Designing a Minibinder Against a D-Alanyl Carrier Protein

The target was a D-alanyl carrier protein from Actinomycetes, or possibly one domain of it. Its site combined helices and loops into a largely hydrophobic surface with polar and charged residues alongside.

Target sequence: MDVRAELTEFLSGATGDRIGPDEDYFARGLVNSLFALELVTFVERRFGLAVEVEDLDLDHFRTINRLTDFVHMKTAA

Starting binder, 74 residues: PSEAEELVEEAIEELVELAAQGGTIEGLREIAEKYNEALEEPLEEESPEVEERIFVKLFKALHKVQKKIEANNQ

Structure prediction before any mutation:
């Protein structure tokens, strides 16, 4: 399973924009809190993990690479 | 408190009420859409750091209520 590729596909499809792996899509205004919620739901269901309220740090979610690292961290635990 | 902070507090109150009344994910989405639209201009008046804090506050509230609704549906 290629986590980065899956996240790239989801974010590009949902935003209608090509998003680079280190591109801060929050700073570009591509993500509001509803979309962030949908992103977390996708991550939980696609990768079989639970995202806790304590995990909701924008630094985890603001780029594809950071989110990829977060998924790997949660699945390795 | 700023206009944006007041709007987030109002959003949280609606979210808590939704969860208390056995609301649905559709209801959650409607509240989120309303307040994210209402926040667009007030957030432009905030520094980036304050904007991020307000975003995270609403995001965390949405997540908590979504989990509560999902638990009720199981």
């Amino acid at each position: 399973m290629d986590v980065r590729a899956e996240l790239t596909e989801f974010l590009s499809g949902a935003t209608g924009d090509r998003i680079g792996p280190d591109e801060d899509y929050f700073a570009r205004g591509l993500v509001n809190s509803l979309f962030a919620l949908e992103l977390v739901t996708f991550v939980e269901r696609r990768f079989g993990l639970a995202v806790e309220v304590e995990d909701l740090d924008l630094d985890h979610f603001r780029t594809i690479n950071r989110l990829t690292d977060f998924v790997h961290m949660k699945t390795a635990a | 408190p700023s206009e944006a902070e007041e709007l987030v507090e109002e959003a949280i109150e609606e979210l808590v009420e939704l969860a208390a009344q056995g609301g649905t994910i559709e209801g959650l989405r409607e509240i989120a859409e309303k307040y994210n639209e209402a926040l667009e201009e007030p957030l432009e008046e905030e520094s980036p750091e304050v904007e991020e804090r307000i975003f995270v506050k609403l995001f965390k509230a949405l997540h908590k209520v979504q989990k509560k609704i999902e638990a009720n549906n199981q």

At the outset, binder helix 2 lay against target N32, S33, L34 and E38. Binder helix 3 covered the nonpolar target residues F26, A36, L37, V40, V53, L56 and L58 and formed salt bridges nearby. All structures and binding effects described here were computed rather than measured, and however reasonable they seem, they remain predictions.

Each variant was made from the current lead, initially the starting binder, and compared with it. Substitutions were carried forward only when a variant became the lead. Position numbers in substitutions refer to the binder.

1. The first substitution was Q to T at position 66, in helix 3, where glutamine touched target L37 and hydrogen-bonded to target T41. It was predicted to be neutral. The shorter threonine lost the bond and only grazed L37, suggesting that these contacts contributed little.

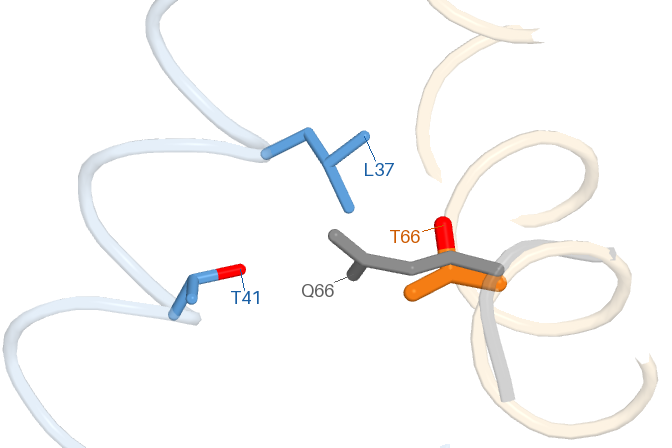
Q to T at position 66 near target L37 and T41, with the old side chain gray, the new one orange and target residues blue. The close-ups each come from a single predicted structure, whose polar contacts are dashed; some don't hold up in repeat predictions, and the text doesn't count them.

2. This variant combined A to E at position 32, in helix 2, with F to A at position 59, in helix 3. The original alanine touched target L34, and the phenylalanine covered target A36, V40 and L56. The pair was predicted to be strongly deleterious. No reliable binding arrangement emerged, so lost hydrophobic bulk and a charge beside L34 were both only possible causes.

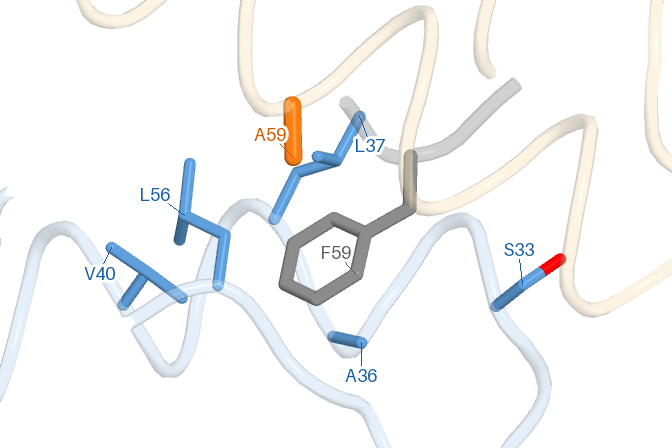
F to A at position 59, with target A36, L37, V40 and L56.

3. Helix 3 received F to M at position 55 and K to Q at position 60. The ring had nestled among target F26, V31, N32, S33, A36 and L58, while the lysine lay against target V53 and L56. Together they were predicted to impair binding. Methionine reached only target N32 and S33, and glutamine hydrogen-bonded to the L56 backbone but left V53. Reduced nonpolar packing was the likely cost.

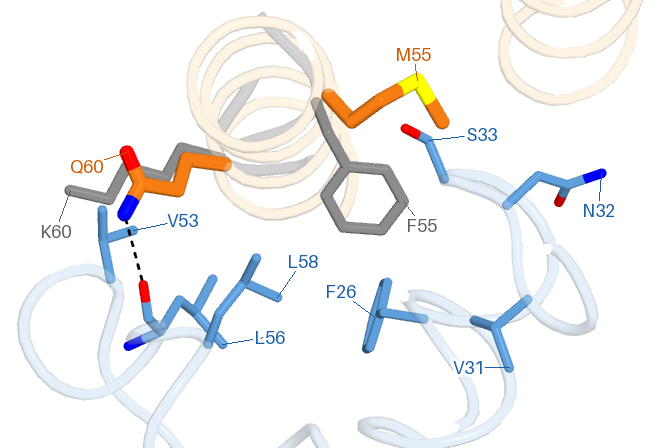
F to M at position 55 and K to Q at position 60, with target F26, N32, V53 and L56.

4. E to Y at position 52, in helix 3, came with K to A at position 60. The glutamate touched target F26 and L58 and formed a salt bridge with target R62; the lysine touched target V53 and L56. The predicted effect was deleterious. Tyrosine hydrogen-bonded to the target L58 backbone but lost the bridge, and alanine scarcely reached L56. Either loss could have mattered.

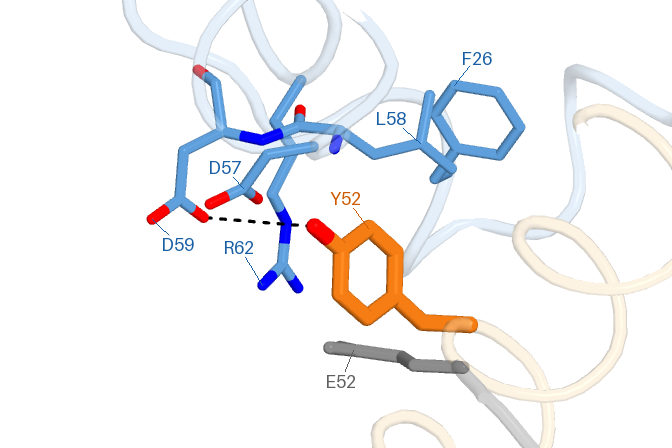
E to Y at position 52, with target F26, L58 and R62.

5. A to G at position 32 removed a methyl group that rested on target L34. This was predicted to improve binding, and the variant became the current lead. Glycine hardly touched L34, and binder L62 lost contact with target L37, so the contacts did not explain the gain.

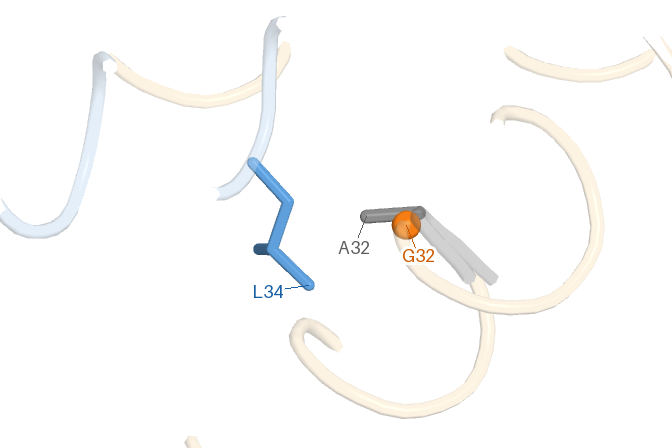
A to G at position 32, beside target L34.

6. E to D at position 52 shortened the side chain that touched target L58 and paired with target R62. Binding was predicted to be impaired. Aspartate kept the leucine contact but lost the salt bridge, suggesting that the charge needed glutamate's reach. Binder N36 also lost a hydrogen bond to target S33.

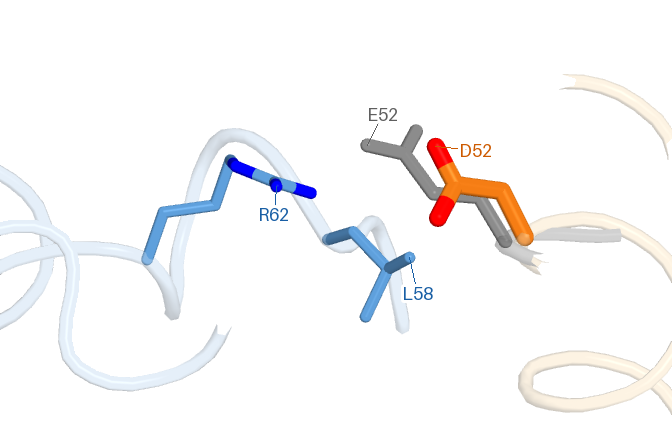
E to D at position 52, with target L58 and R62.

7. V to E at position 50 altered a helix 3 residue with no consistent target contact. The substitution was predicted to be neutral. Glutamate likewise stayed off the target, and a hydrogen bond to target S33 shifted from binder N36 to the backbone of binder F55, apparently an even trade.

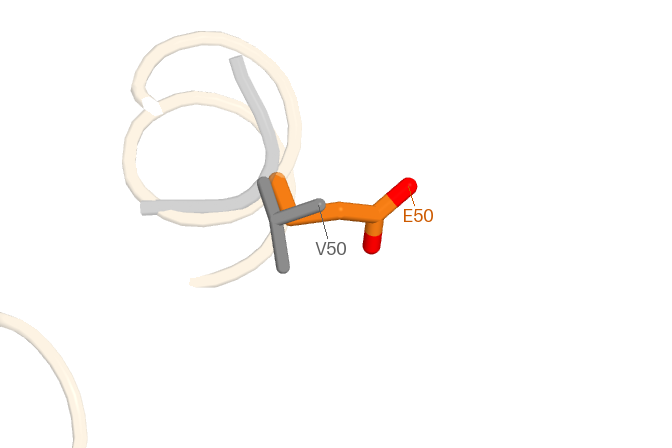
V to E at position 50, with no target residue near enough to show.

8. K to I at position 64, in helix 3, replaced a lysine lying against target V53. The predicted effect was neutral. Isoleucine kept that contact, which probably depended on hydrocarbon rather than charge.

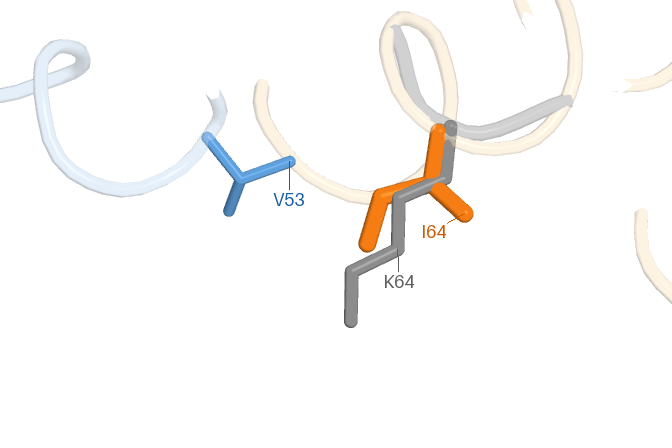
K to I at position 64, beside target V53.

9. H to F at position 63, in helix 3, replaced a histidine that hydrogen-bonded to the target V51 backbone and touched target V53 and L56. Predicted to be beneficial, it was carried into the current lead. Phenylalanine gave up the bond but contacted target L37, V40, V51, E52, V53 and L56. A nonpolar ring probably suited this mostly hydrophobic patch better than a polar one.

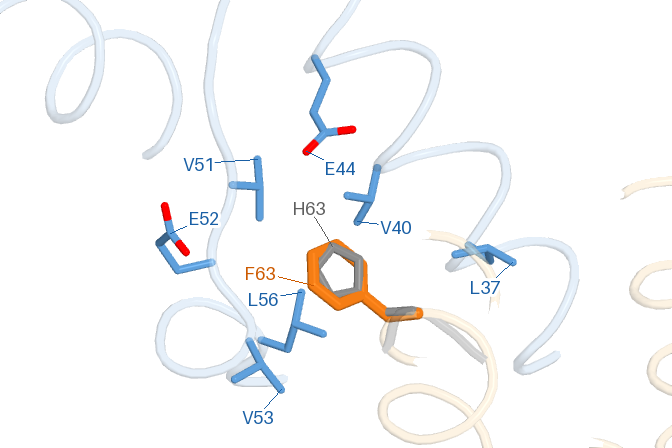
H to F at position 63, with target L37, V40, V51, V53 and L56.

10. E to K at position 45, in helix 2, accompanied I to V at position 54, in helix 3. Neither original residue maintained contact with the target. The combination was predicted to be neutral. Both replacements also stayed clear, which probably explained why even a charge reversal was tolerated.

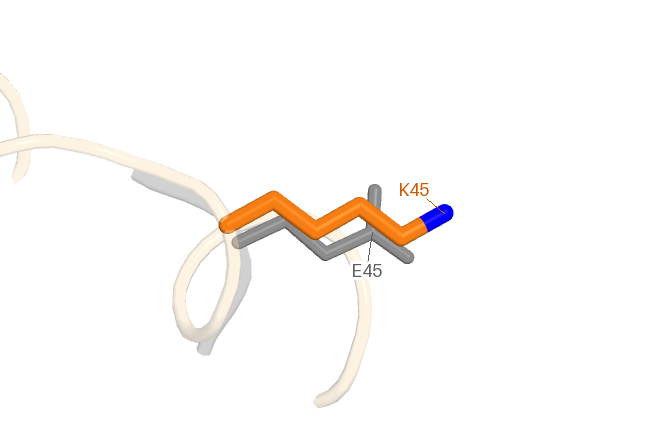
E to K at position 45, with no target residue close enough to appear.

11. N to Y at position 36, in helix 2, was paired with E to K at position 52. The asparagine touched target N32 and hydrogen-bonded to the backbone and side chain of target S33; the glutamate met target F26, L58 and R62. The variant was predicted to impair binding severely. Tyrosine still bonded to S33 but not to its backbone, and lysine paired with target D59 instead of R62. The new salt bridge apparently could not offset the combined losses.

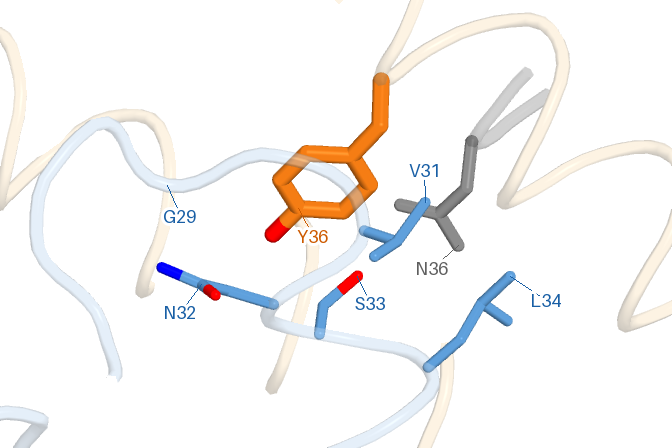
N to Y at position 36, with target N32, S33 and L34.

12. E to N at position 33, in helix 2, came with F to L at position 59. The glutamate touched target L34, and the phenylalanine covered target A36, L37, V40 and L56. The pair was predicted to improve binding, and both entered the current lead. Asparagine only brushed L34, leucine kept the ring's contacts except V40, and binder F55 gained target V31. Leucine seemed sufficient for this patch, but the contacts did not clearly explain the gain, and neither substitution was tested alone.

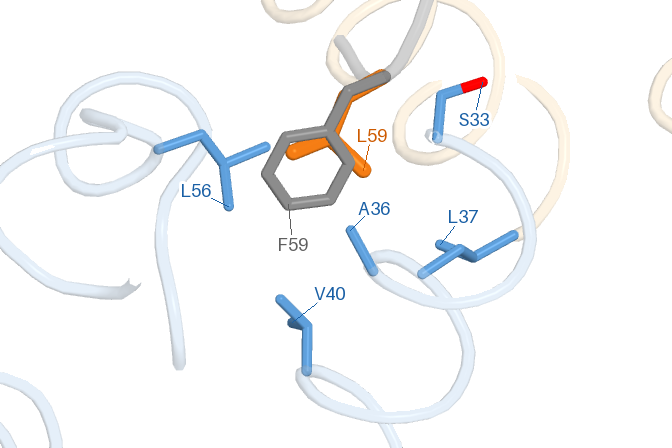
F to L at position 59, with target A36, L37, V40 and L56.

13. Helix 3 received E to D at position 51 and E to Y at position 52. The former glutamate touched target F26; the latter touched target L58 and paired with target R62, close to the like-charged target D59. A strongly deleterious effect was predicted. Aspartate nearly lost F26, and tyrosine again exchanged the salt bridge for a bond to the target L58 backbone. Any relief from repulsion seemed outweighed by these losses.

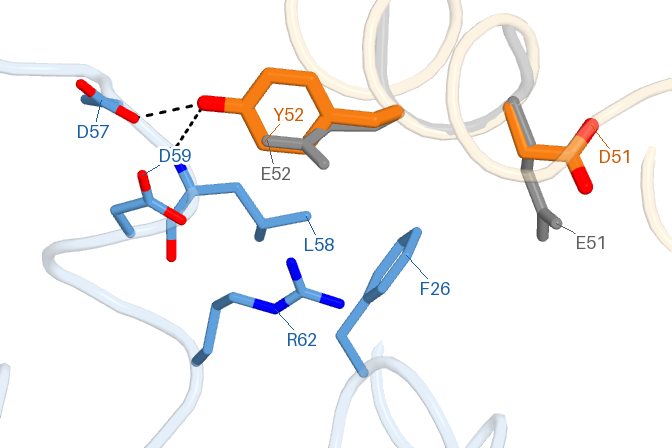
E to D at position 51 and E to Y at position 52, with target F26, L58, D59 and R62.

14. N to E at position 36 was combined with Q to K at position 66. The asparagine touched target N32 and bonded to target S33, while the glutamine touched target L37 and bonded to target T41. This variant was predicted to be beneficial and became the current lead. Glutamate hydrogen-bonded to the backbone of target S33 and L34, and lysine lay along L37 and T41. Binder F55 gained a backbone bond to S33 and binder L62 reached L34, although binder E70 lost its salt bridge to target R45. A carboxylate accepts bonds from backbone NH groups well, a plausible reason for the gain, though the credit belonged to the pair.

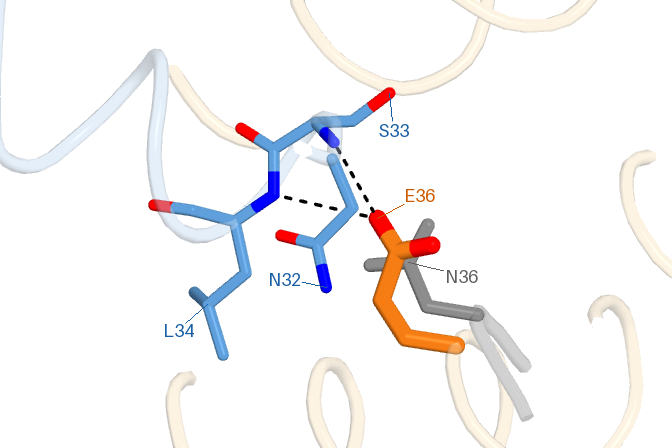
N to E at position 36, with target N32, S33 and L34.

15. F to L at position 55 replaced the ring lying among target F26, V31, N32, S33, A36 and L58. It was predicted to impair binding. Leucine kept only the hydrogen bond from its own backbone to S33, suggesting that hydrophobicity without the ring's size and shape was insufficient.

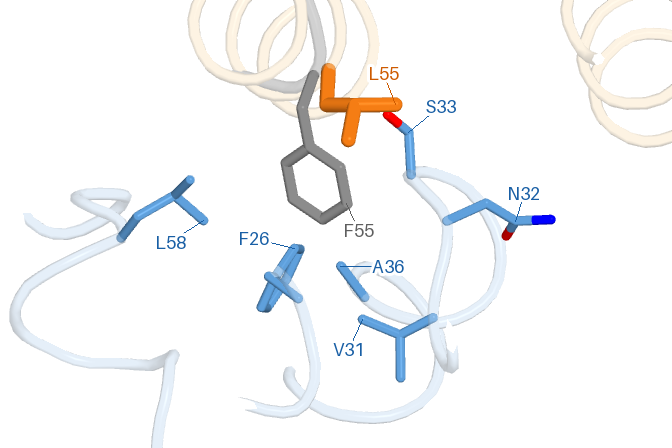
F to L at position 55, with target F26, V31, S33, A36 and L58.

16. R to N at position 29, in helix 2, accompanied L to R at position 62, in helix 3. The original arginine formed a salt bridge with target E38, and the leucine touched target S33 and L34. Binding was predicted to be greatly impaired. Asparagine made no lasting contact, the new arginine touched only L34, and binder E36, F55 and L58 each lost an interaction with S33. The broken bridge, the disturbance around S33, or both could have been responsible.

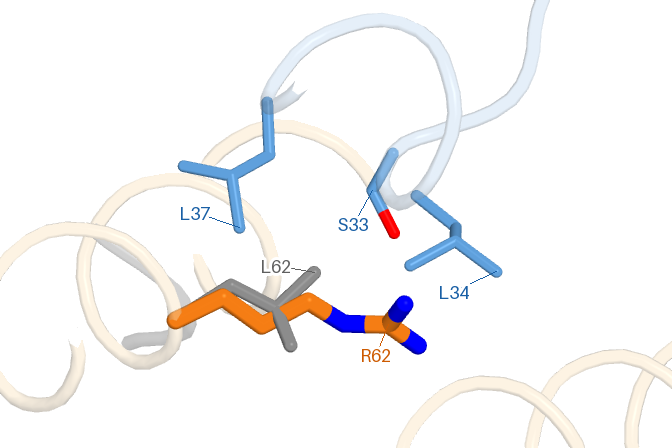
L to R at position 62, with target S33, L34 and L37.

17. F to H at position 55 put a smaller, polar ring where phenylalanine touched target F26, V31, N32, S33, A36 and L58. The substitution was predicted to be deleterious. Histidine touched N32 and added a hydrogen bond to S33, but lost the nonpolar contacts, for which the bond apparently could not compensate.

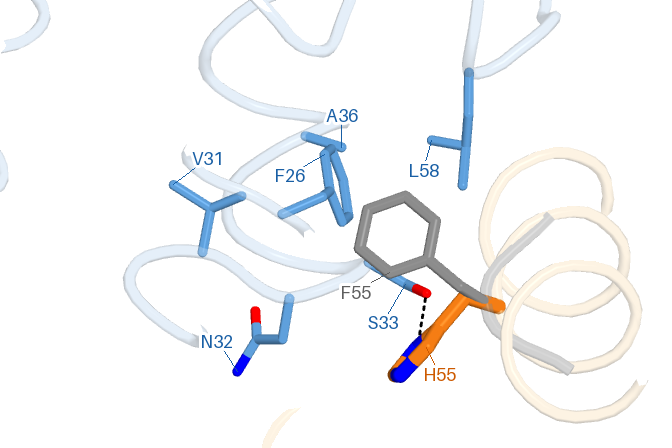
F to H at position 55, with target F26, N32, S33 and L58.

The best design overall was variant 14, predicted to bind far better than the starting binder and modelled with a confident interface. It carried A to G at position 32, E to N at position 33, N to E at position 36, F to L at position 59, H to F at position 63 and Q to K at position 66.

Final sequence: PSEAEELVEEAIEELVELAAQGGTIEGLREIGNKYEEALEEPLEEESPEVEERIFVKLLKALFKVKKKIEANNQ

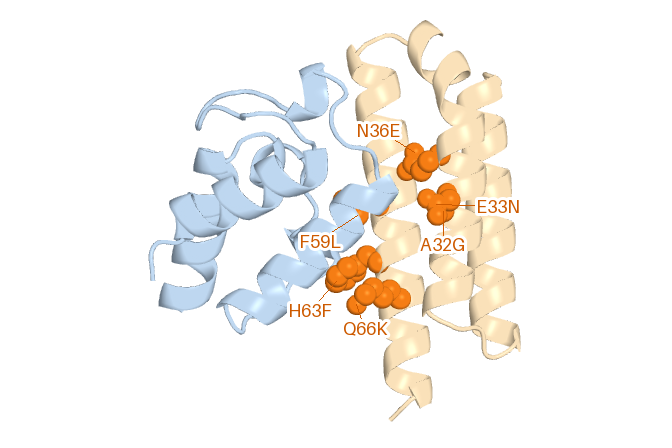
The whole final complex, with the target pale blue, the binder pale orange and side chains that differ from the start as orange spheres.

Against this target, the predictions favored a hydrophobic face on binder helix 3. That meant phenylalanine at position 55 against target F26, V31 and L58, leucine at position 59 over target A36, L37 and L56, and phenylalanine at position 63 against target V40, V51 and V53. Around this face they favored glutamate at position 52, long enough to reach target R62, and glycine at position 32. Evidence from paired substitutions, less direct, supported the leucine at position 59, along with glutamate at position 36 for the target S33 and L34 backbone, arginine at position 29 for target E38, and leucine at position 62.

The predictions argued against replacing binder F55 with smaller or polar side chains, giving up the salt bridge to target R62, or combining alanine at position 59 with glutamate at position 32. Positions 45, 50, 54, 64 and 66 tolerated the substitutions tried. At the nonpolar patches, broad packing was favored over an extra hydrogen bond.